Nanobody variants against a winged helix-turn-helix protein

The target was a winged helix-turn-helix domain-containing protein from Halobacteria.

Target sequence, possibly a single domain: MCTGAHRSPTADQPPSIDGSPPSVKLVYKTLEYEGPLTQKQLVEQTNLARPTVSNALSELERDGLVSERFYVQDARQRLYVLETDG

Starting nanobody, numbered sequentially along the chain: EVQLVESGGGLVQPGGSLRLSCAASGFTSSIVWMGWFRQAPGQEREFVAEINSRVGRTDYSDSAKGRFTISRDNAKNTVYLQMNSLKPEDTGVYFCAAKTIMLTPSGYISDYYWGQGTQVTVSS

All structures and effects on binding were computed, and are presumably sensible estimates rather than measurements.

1. Tryptophan in place of Leu103 and phenylalanine in place of Gly107, both in the binder's CDR3, were computed to be unfavorable. Leu103 had only grazed target Arg62, and Gly107 had no consistent partner. With both aromatic rings added, the binder could not be placed reliably. The loop may have lacked room for them, and the starting design remained the template.

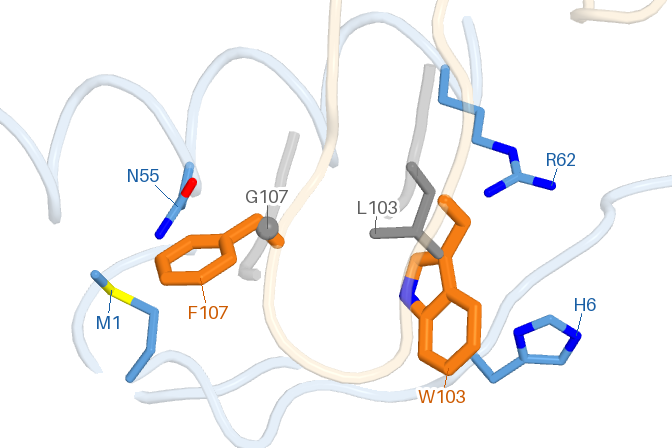
Tryptophan in place of Leu103 and phenylalanine in place of Gly107, with old side chains gray, new ones orange, and target residues, including Asn55 and Arg62, blue. Throughout, dashed lines are the polar contacts of just the one model drawn; the discussion ignores those that don't recur across predictions.

2. With serine in place of Gly107 and glutamine in place of Tyr112 in CDR3, computed binding went down sharply. Tyr112 had hydrogen-bonded to Glu68 and Arg78 on the target's strands and rested against Arg78. No dependable complex emerged, so removing those contacts could not be separated from a possible loss of glycine's flexibility.

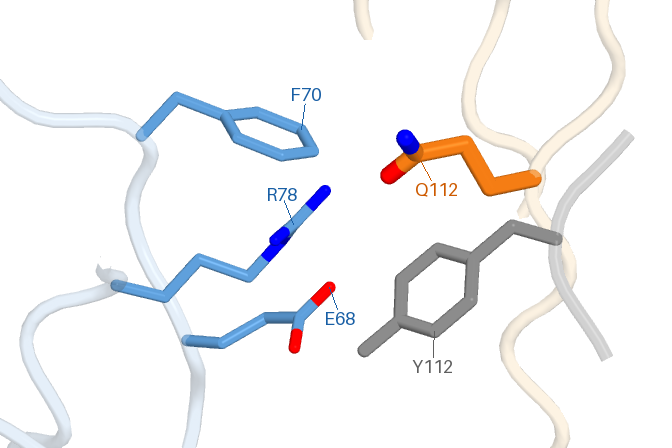
Glutamine in place of Tyr112, with target Glu68, Phe70 and Arg78.

3. A candidate with glutamine in place of Val32 in CDR1 and glutamate in place of Tyr112 greatly underperformed in silico. Val32 had lain against Glu61 on a target helix, where a longer, polar side chain may have fitted poorly. The candidate's position on the target was uncertain, however, and neither mutation could be blamed alone.

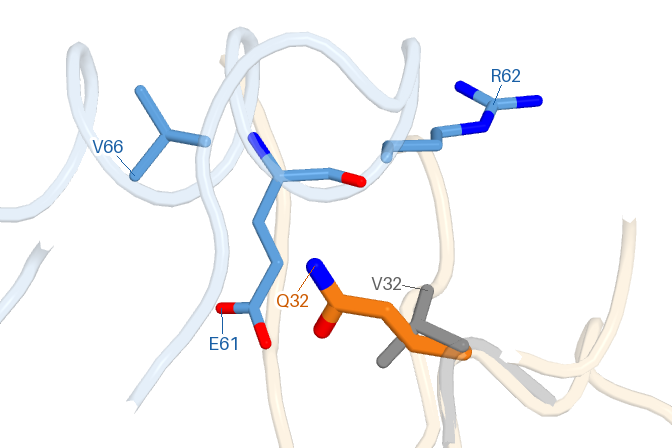
Glutamine in place of Val32, overlaid on the template's pose, with target Glu61, Arg62 and Val66.

4. Arginine in place of both Lys99 and Tyr108 in CDR3 was expected to reduce affinity greatly. Lys99 had formed salt bridges with target Glu61 and Glu68, while Tyr108 had covered the target helix at Ser58, Glu59 and Arg62. No clear binding arrangement was predicted. Arginine kept the charge at 99 with a different shape, and at 108 traded a ring for a charge that Arg62 might repel.

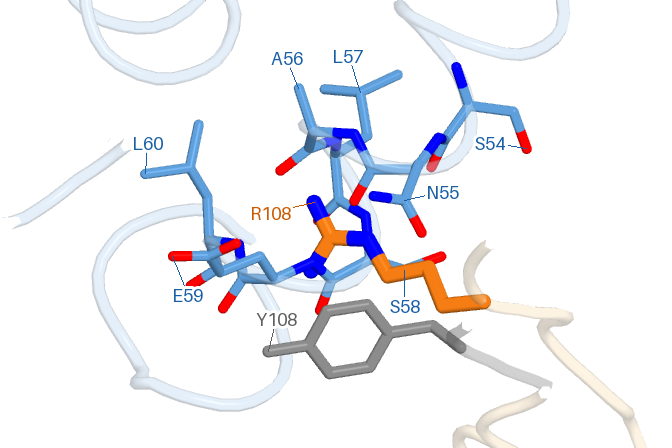
Arginine in place of Tyr108, overlaid on the template's pose, with target Asn55, Ser58 and Glu59.

5. Leucine in place of Glu50 in CDR2 left computed binding about the same. The glutamate had only brushed target Glu68 and Phe70, whereas leucine settled against Phe70, and binder Arg54 gained a hydrogen bond to the backbone of target Asp63. Although leucine suits an aromatic neighbor, these contacts brought no evident benefit, and the mutation was not kept.

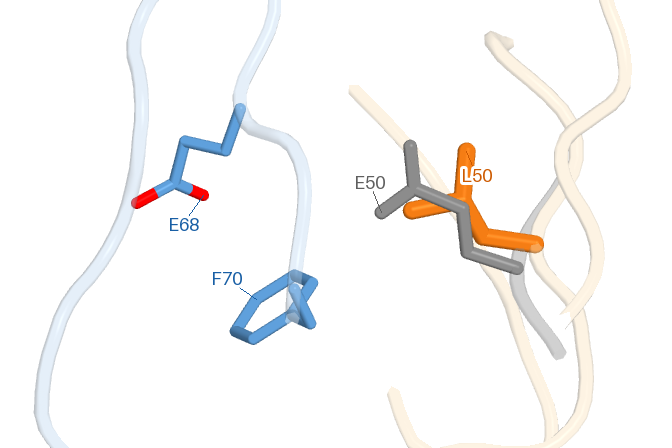
Leucine in place of Glu50, with target Glu68 and Phe70.

6. Valine in place of Thr100 and phenylalanine in place of Tyr108, both in CDR3, outperformed the template in silico. Phe108 still covered target Ser58, Glu59 and Arg62 and added a backbone hydrogen bond with Asn55. Binder Val55 reached target Gly64, while binder Ile101 lost contact with Arg62. Neither residue at 100 touched the target consistently, so any effect there was probably indirect, perhaps through loop shape. Both mutations entered the template.

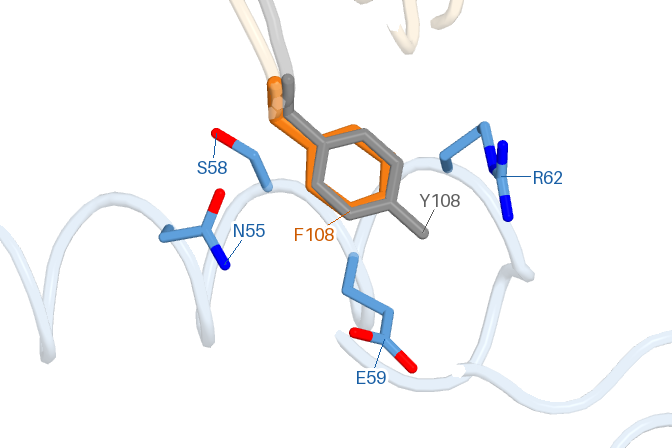
Phenylalanine in place of Tyr108, with target Asn55, Ser58, Glu59 and Arg62.

7. Glutamate in place of Arg54 in CDR2 was computed to be strongly unfavorable. The arginine had hydrogen-bonded to the backbone of target Arg62 and leaned on Arg62 and Gly64, but the candidate had no trustworthy placement. Glutamate cannot normally donate a hydrogen bond through its side chain, and its charge probably suited the neighborhood of target Glu61 and Asp63 poorly.

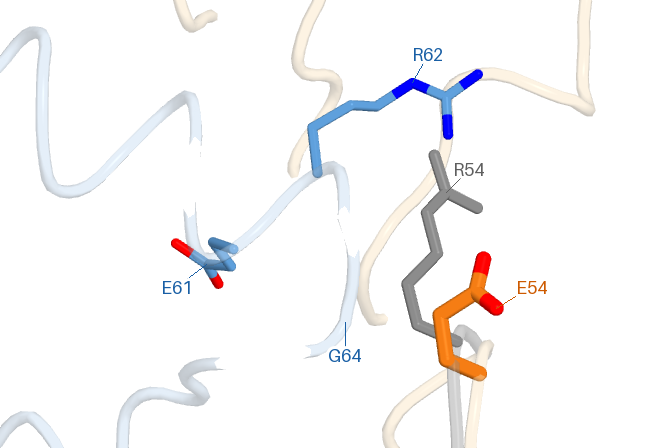
Glutamate in place of Arg54, with target Glu61, Arg62 and Gly64.

8. Methionine in place of Trp33 in CDR1 and threonine in place of Asp59 in CDR2 were computed to be roughly neutral. Met33 kept the contact with target Phe70 but lost the hydrogen bond to Glu68. Position 59 exchanged a salt bridge with target Arg69 for contact with Tyr71, which binder Phe47 also reached. Binder Glu50 and Asn52 gained hydrogen bonds, while Val32, Lys99 and Phe108 gave up contacts. Gains and losses apparently balanced, and the template stayed unchanged.

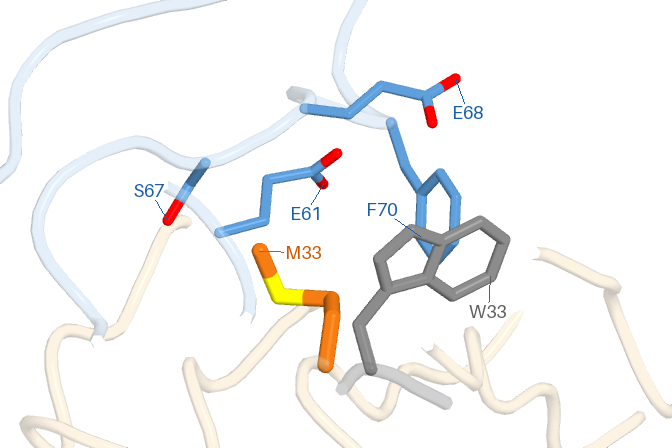
Methionine in place of Trp33, with target Glu68 and Phe70.

9. With lysine in place of Arg54 and glutamate in place of Tyr112, computed binding went up sharply. Lys54 kept a positive charge against target Arg62 and Gly64, though without the backbone hydrogen bond. Glu112 formed a salt bridge with target Arg78, despite lying near the like charge of Glu68. Binder Trp33 gained packing against Glu68, and Ile101 regained Arg62. The salt bridge may have outweighed the repulsion, but Glu112 had also appeared in candidate 3, so it did not guarantee a gain. The pair was carried forward, with the credit shared.

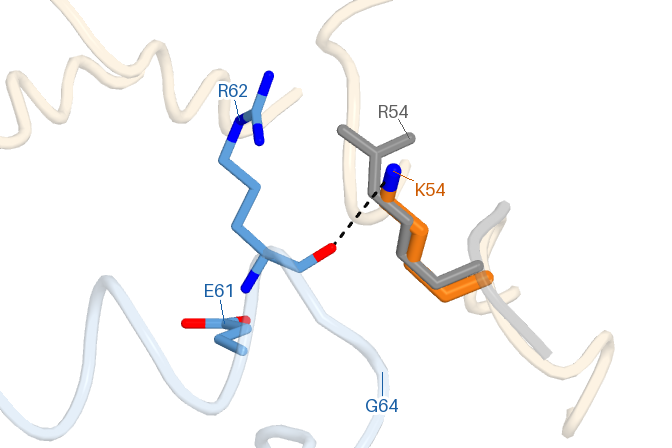
Lysine in place of Arg54, with target Glu61, Arg62 and Gly64.

10. Tyrosine in place of both Trp33 and Glu112 was expected to reduce affinity greatly. Trp33 had hydrogen-bonded to target Glu68 and pressed against Glu68 and Phe70, while Glu112 had paired with Arg78. The new complex was too uncertain to interpret. Tyrosine could not preserve that salt bridge and may have fitted the tryptophan's site poorly, but the effects were not separated.

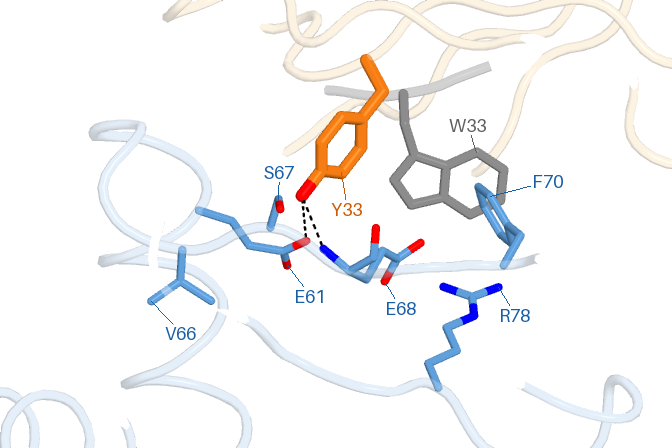
Tyrosine in place of Trp33, with target Glu68, Phe70 and Arg78.

11. Serine in place of Arg57 in CDR2 was expected to enhance affinity. A salt bridge with target Glu83 became a hydrogen bond, and binder Asn52 gained a hydrogen bond to target Ser67, although Trp33, Lys54 and Lys99 lost some packing. The small side chain may have let CDR2 sit better against the target strand, making up for the lost charge pair. Ser57 joined the template.

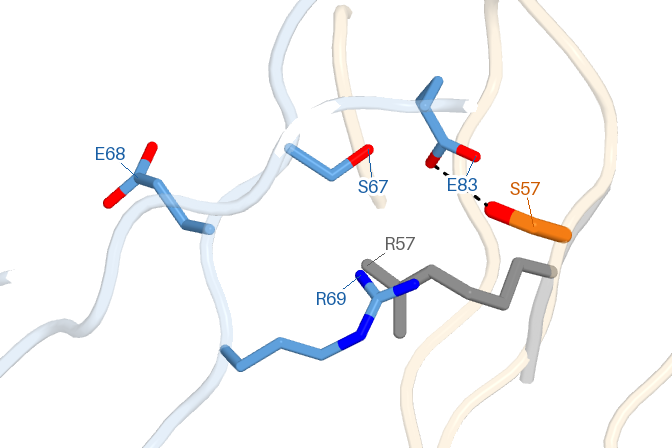
Serine in place of Arg57, with target Ser67, Arg69 and Glu83.

12. Leucine in place of Val32 and glycine in place of Leu103 underperformed by a wide margin in silico. Leu32 reached target Arg62 as well as Glu61, but Gly103 lost the hold that Leu103 by then had on Arg62. Binder Ile101 slipped off Glu61 and Phe108 off Ser58, despite new contacts from Trp33 and Ser110. Crowding at 32 or a looser CDR3 could have disturbed the fit along the helix.

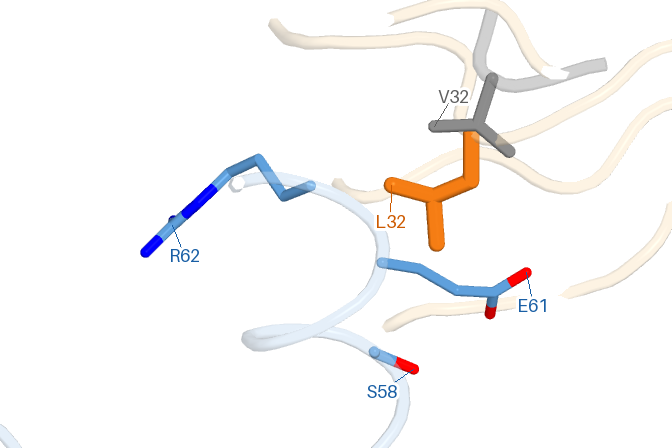
Leucine in place of Val32, with target Ser58, Glu61 and Arg62.

13. Tyrosine in place of Asn52 in CDR2 and methionine in place of Phe108 were computed to be highly unfavorable. Asn52 had hydrogen-bonded to target Ser67, and Phe108 had spanned Ser58, Glu59 and Arg62. Excess bulk at 52 and loss of the flat ring at 108 were both plausible causes, but there was no reliable structure to distinguish them.

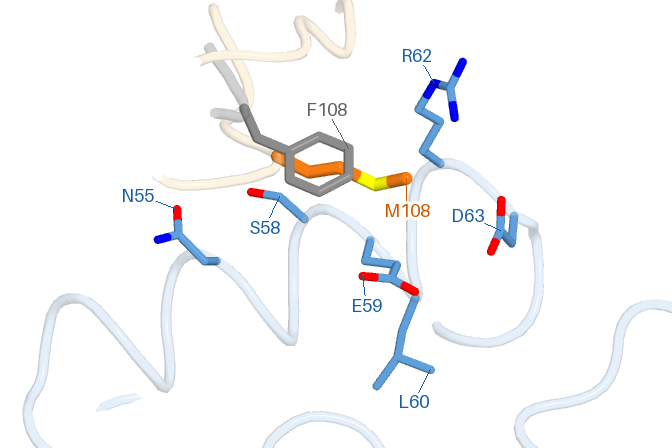
Methionine in place of Phe108, overlaid on the template's pose, with target Ser58, Glu59 and Arg62.

14. With leucine in place of Lys54 and glutamate in place of Ser57, computed binding went down steeply. Lys54 had touched target Gly64, and Ser57 had hydrogen-bonded to Glu83. The candidate found no convincing position on the target. Together the mutations made CDR2 more negative, probably a poor match for target Asp63 and Glu83.

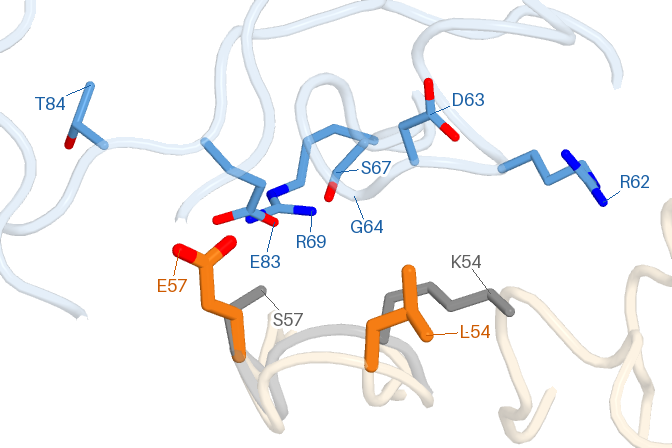
Leucine in place of Lys54 and glutamate in place of Ser57, overlaid on the template's pose, with target Asp63, Gly64 and Glu83.

15. Asparagine in place of Ser57 underperformed the template in silico. It still hydrogen-bonded to target Glu83, but the bond between binder Asn52 and target Ser67 disappeared. That bond had also been absent with arginine at 57, suggesting that serine's small size helped its neighbor reach the strand.

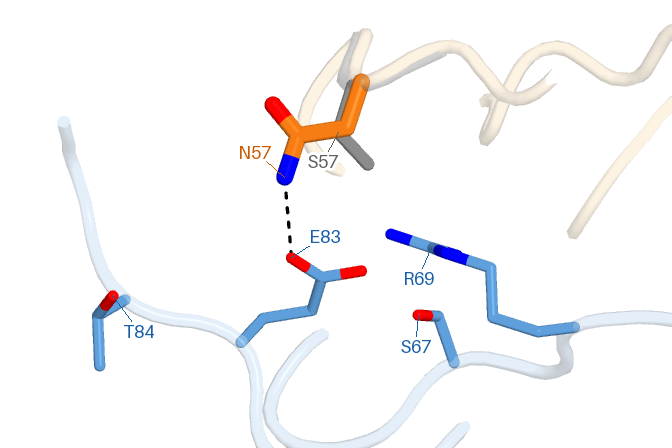
Asparagine in place of Ser57, with target Ser67, Arg69 and Glu83.

16. Tyrosine in place of Phe108 was expected to leave affinity essentially unchanged. The ring still covered target Ser58, Glu59 and Arg62 and also touched Asn55, while binder Lys54 regained Arg62. Either ring seemed to serve, hinting that Val100 had mattered in candidate 6, although the template had changed since then. Phe108 was retained.

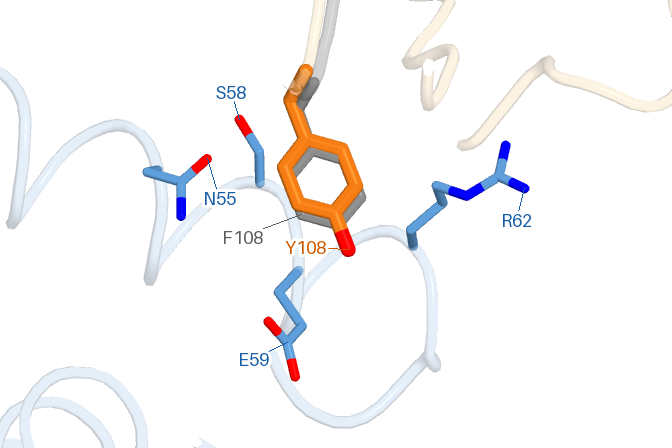
Tyrosine in place of Phe108, with target Asn55, Ser58, Glu59 and Arg62.

The best design was candidate 11, which far outperformed the start in silico and had a moderately confident predicted interface. It differed from the start by Lys54, Ser57, Val100, Phe108 and Glu112.

Final sequence: EVQLVESGGGLVQPGGSLRLSCAASGFTSSIVWMGWFRQAPGQEREFVAEINSKVGSTDYSDSAKGRFTISRDNAKNTVYLQMNSLKPEDTGVYFCAAKVIMLTPSGFISDEYWGQGTQVTVSS

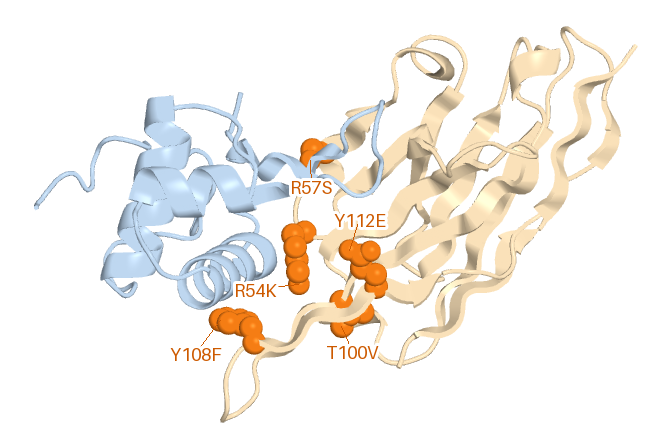
The final complex, with the target pale blue, the binder pale orange, and side chains that differ from the start as orange spheres.

Along the target helix, the predictions favored an aromatic ring at binder position 108, supported by nonpolar Val32, Ile101 and Leu103. Binder Trp33 and framework residues Phe37 and Phe47 gathered around target Phe70. Complementary charges completed the site: binder Lys99 paired with Glu61 and Glu68, Glu50 and Asp59 with Arg69, and Glu112, favored in combination with Lys54, with Arg78. In CDR2, the predictions preferred a positive side chain at 54 and a small hydrogen-bonding one at 57, with Asn52 reaching target Ser67.

They most directly disfavored glutamate at 54 and the larger side chains tried at 57. On the evidence of paired mutations only, they also argued against extra bulk at 32 or 52, tryptophan or glycine at 103, replacing Gly107, and losing the ring at 108.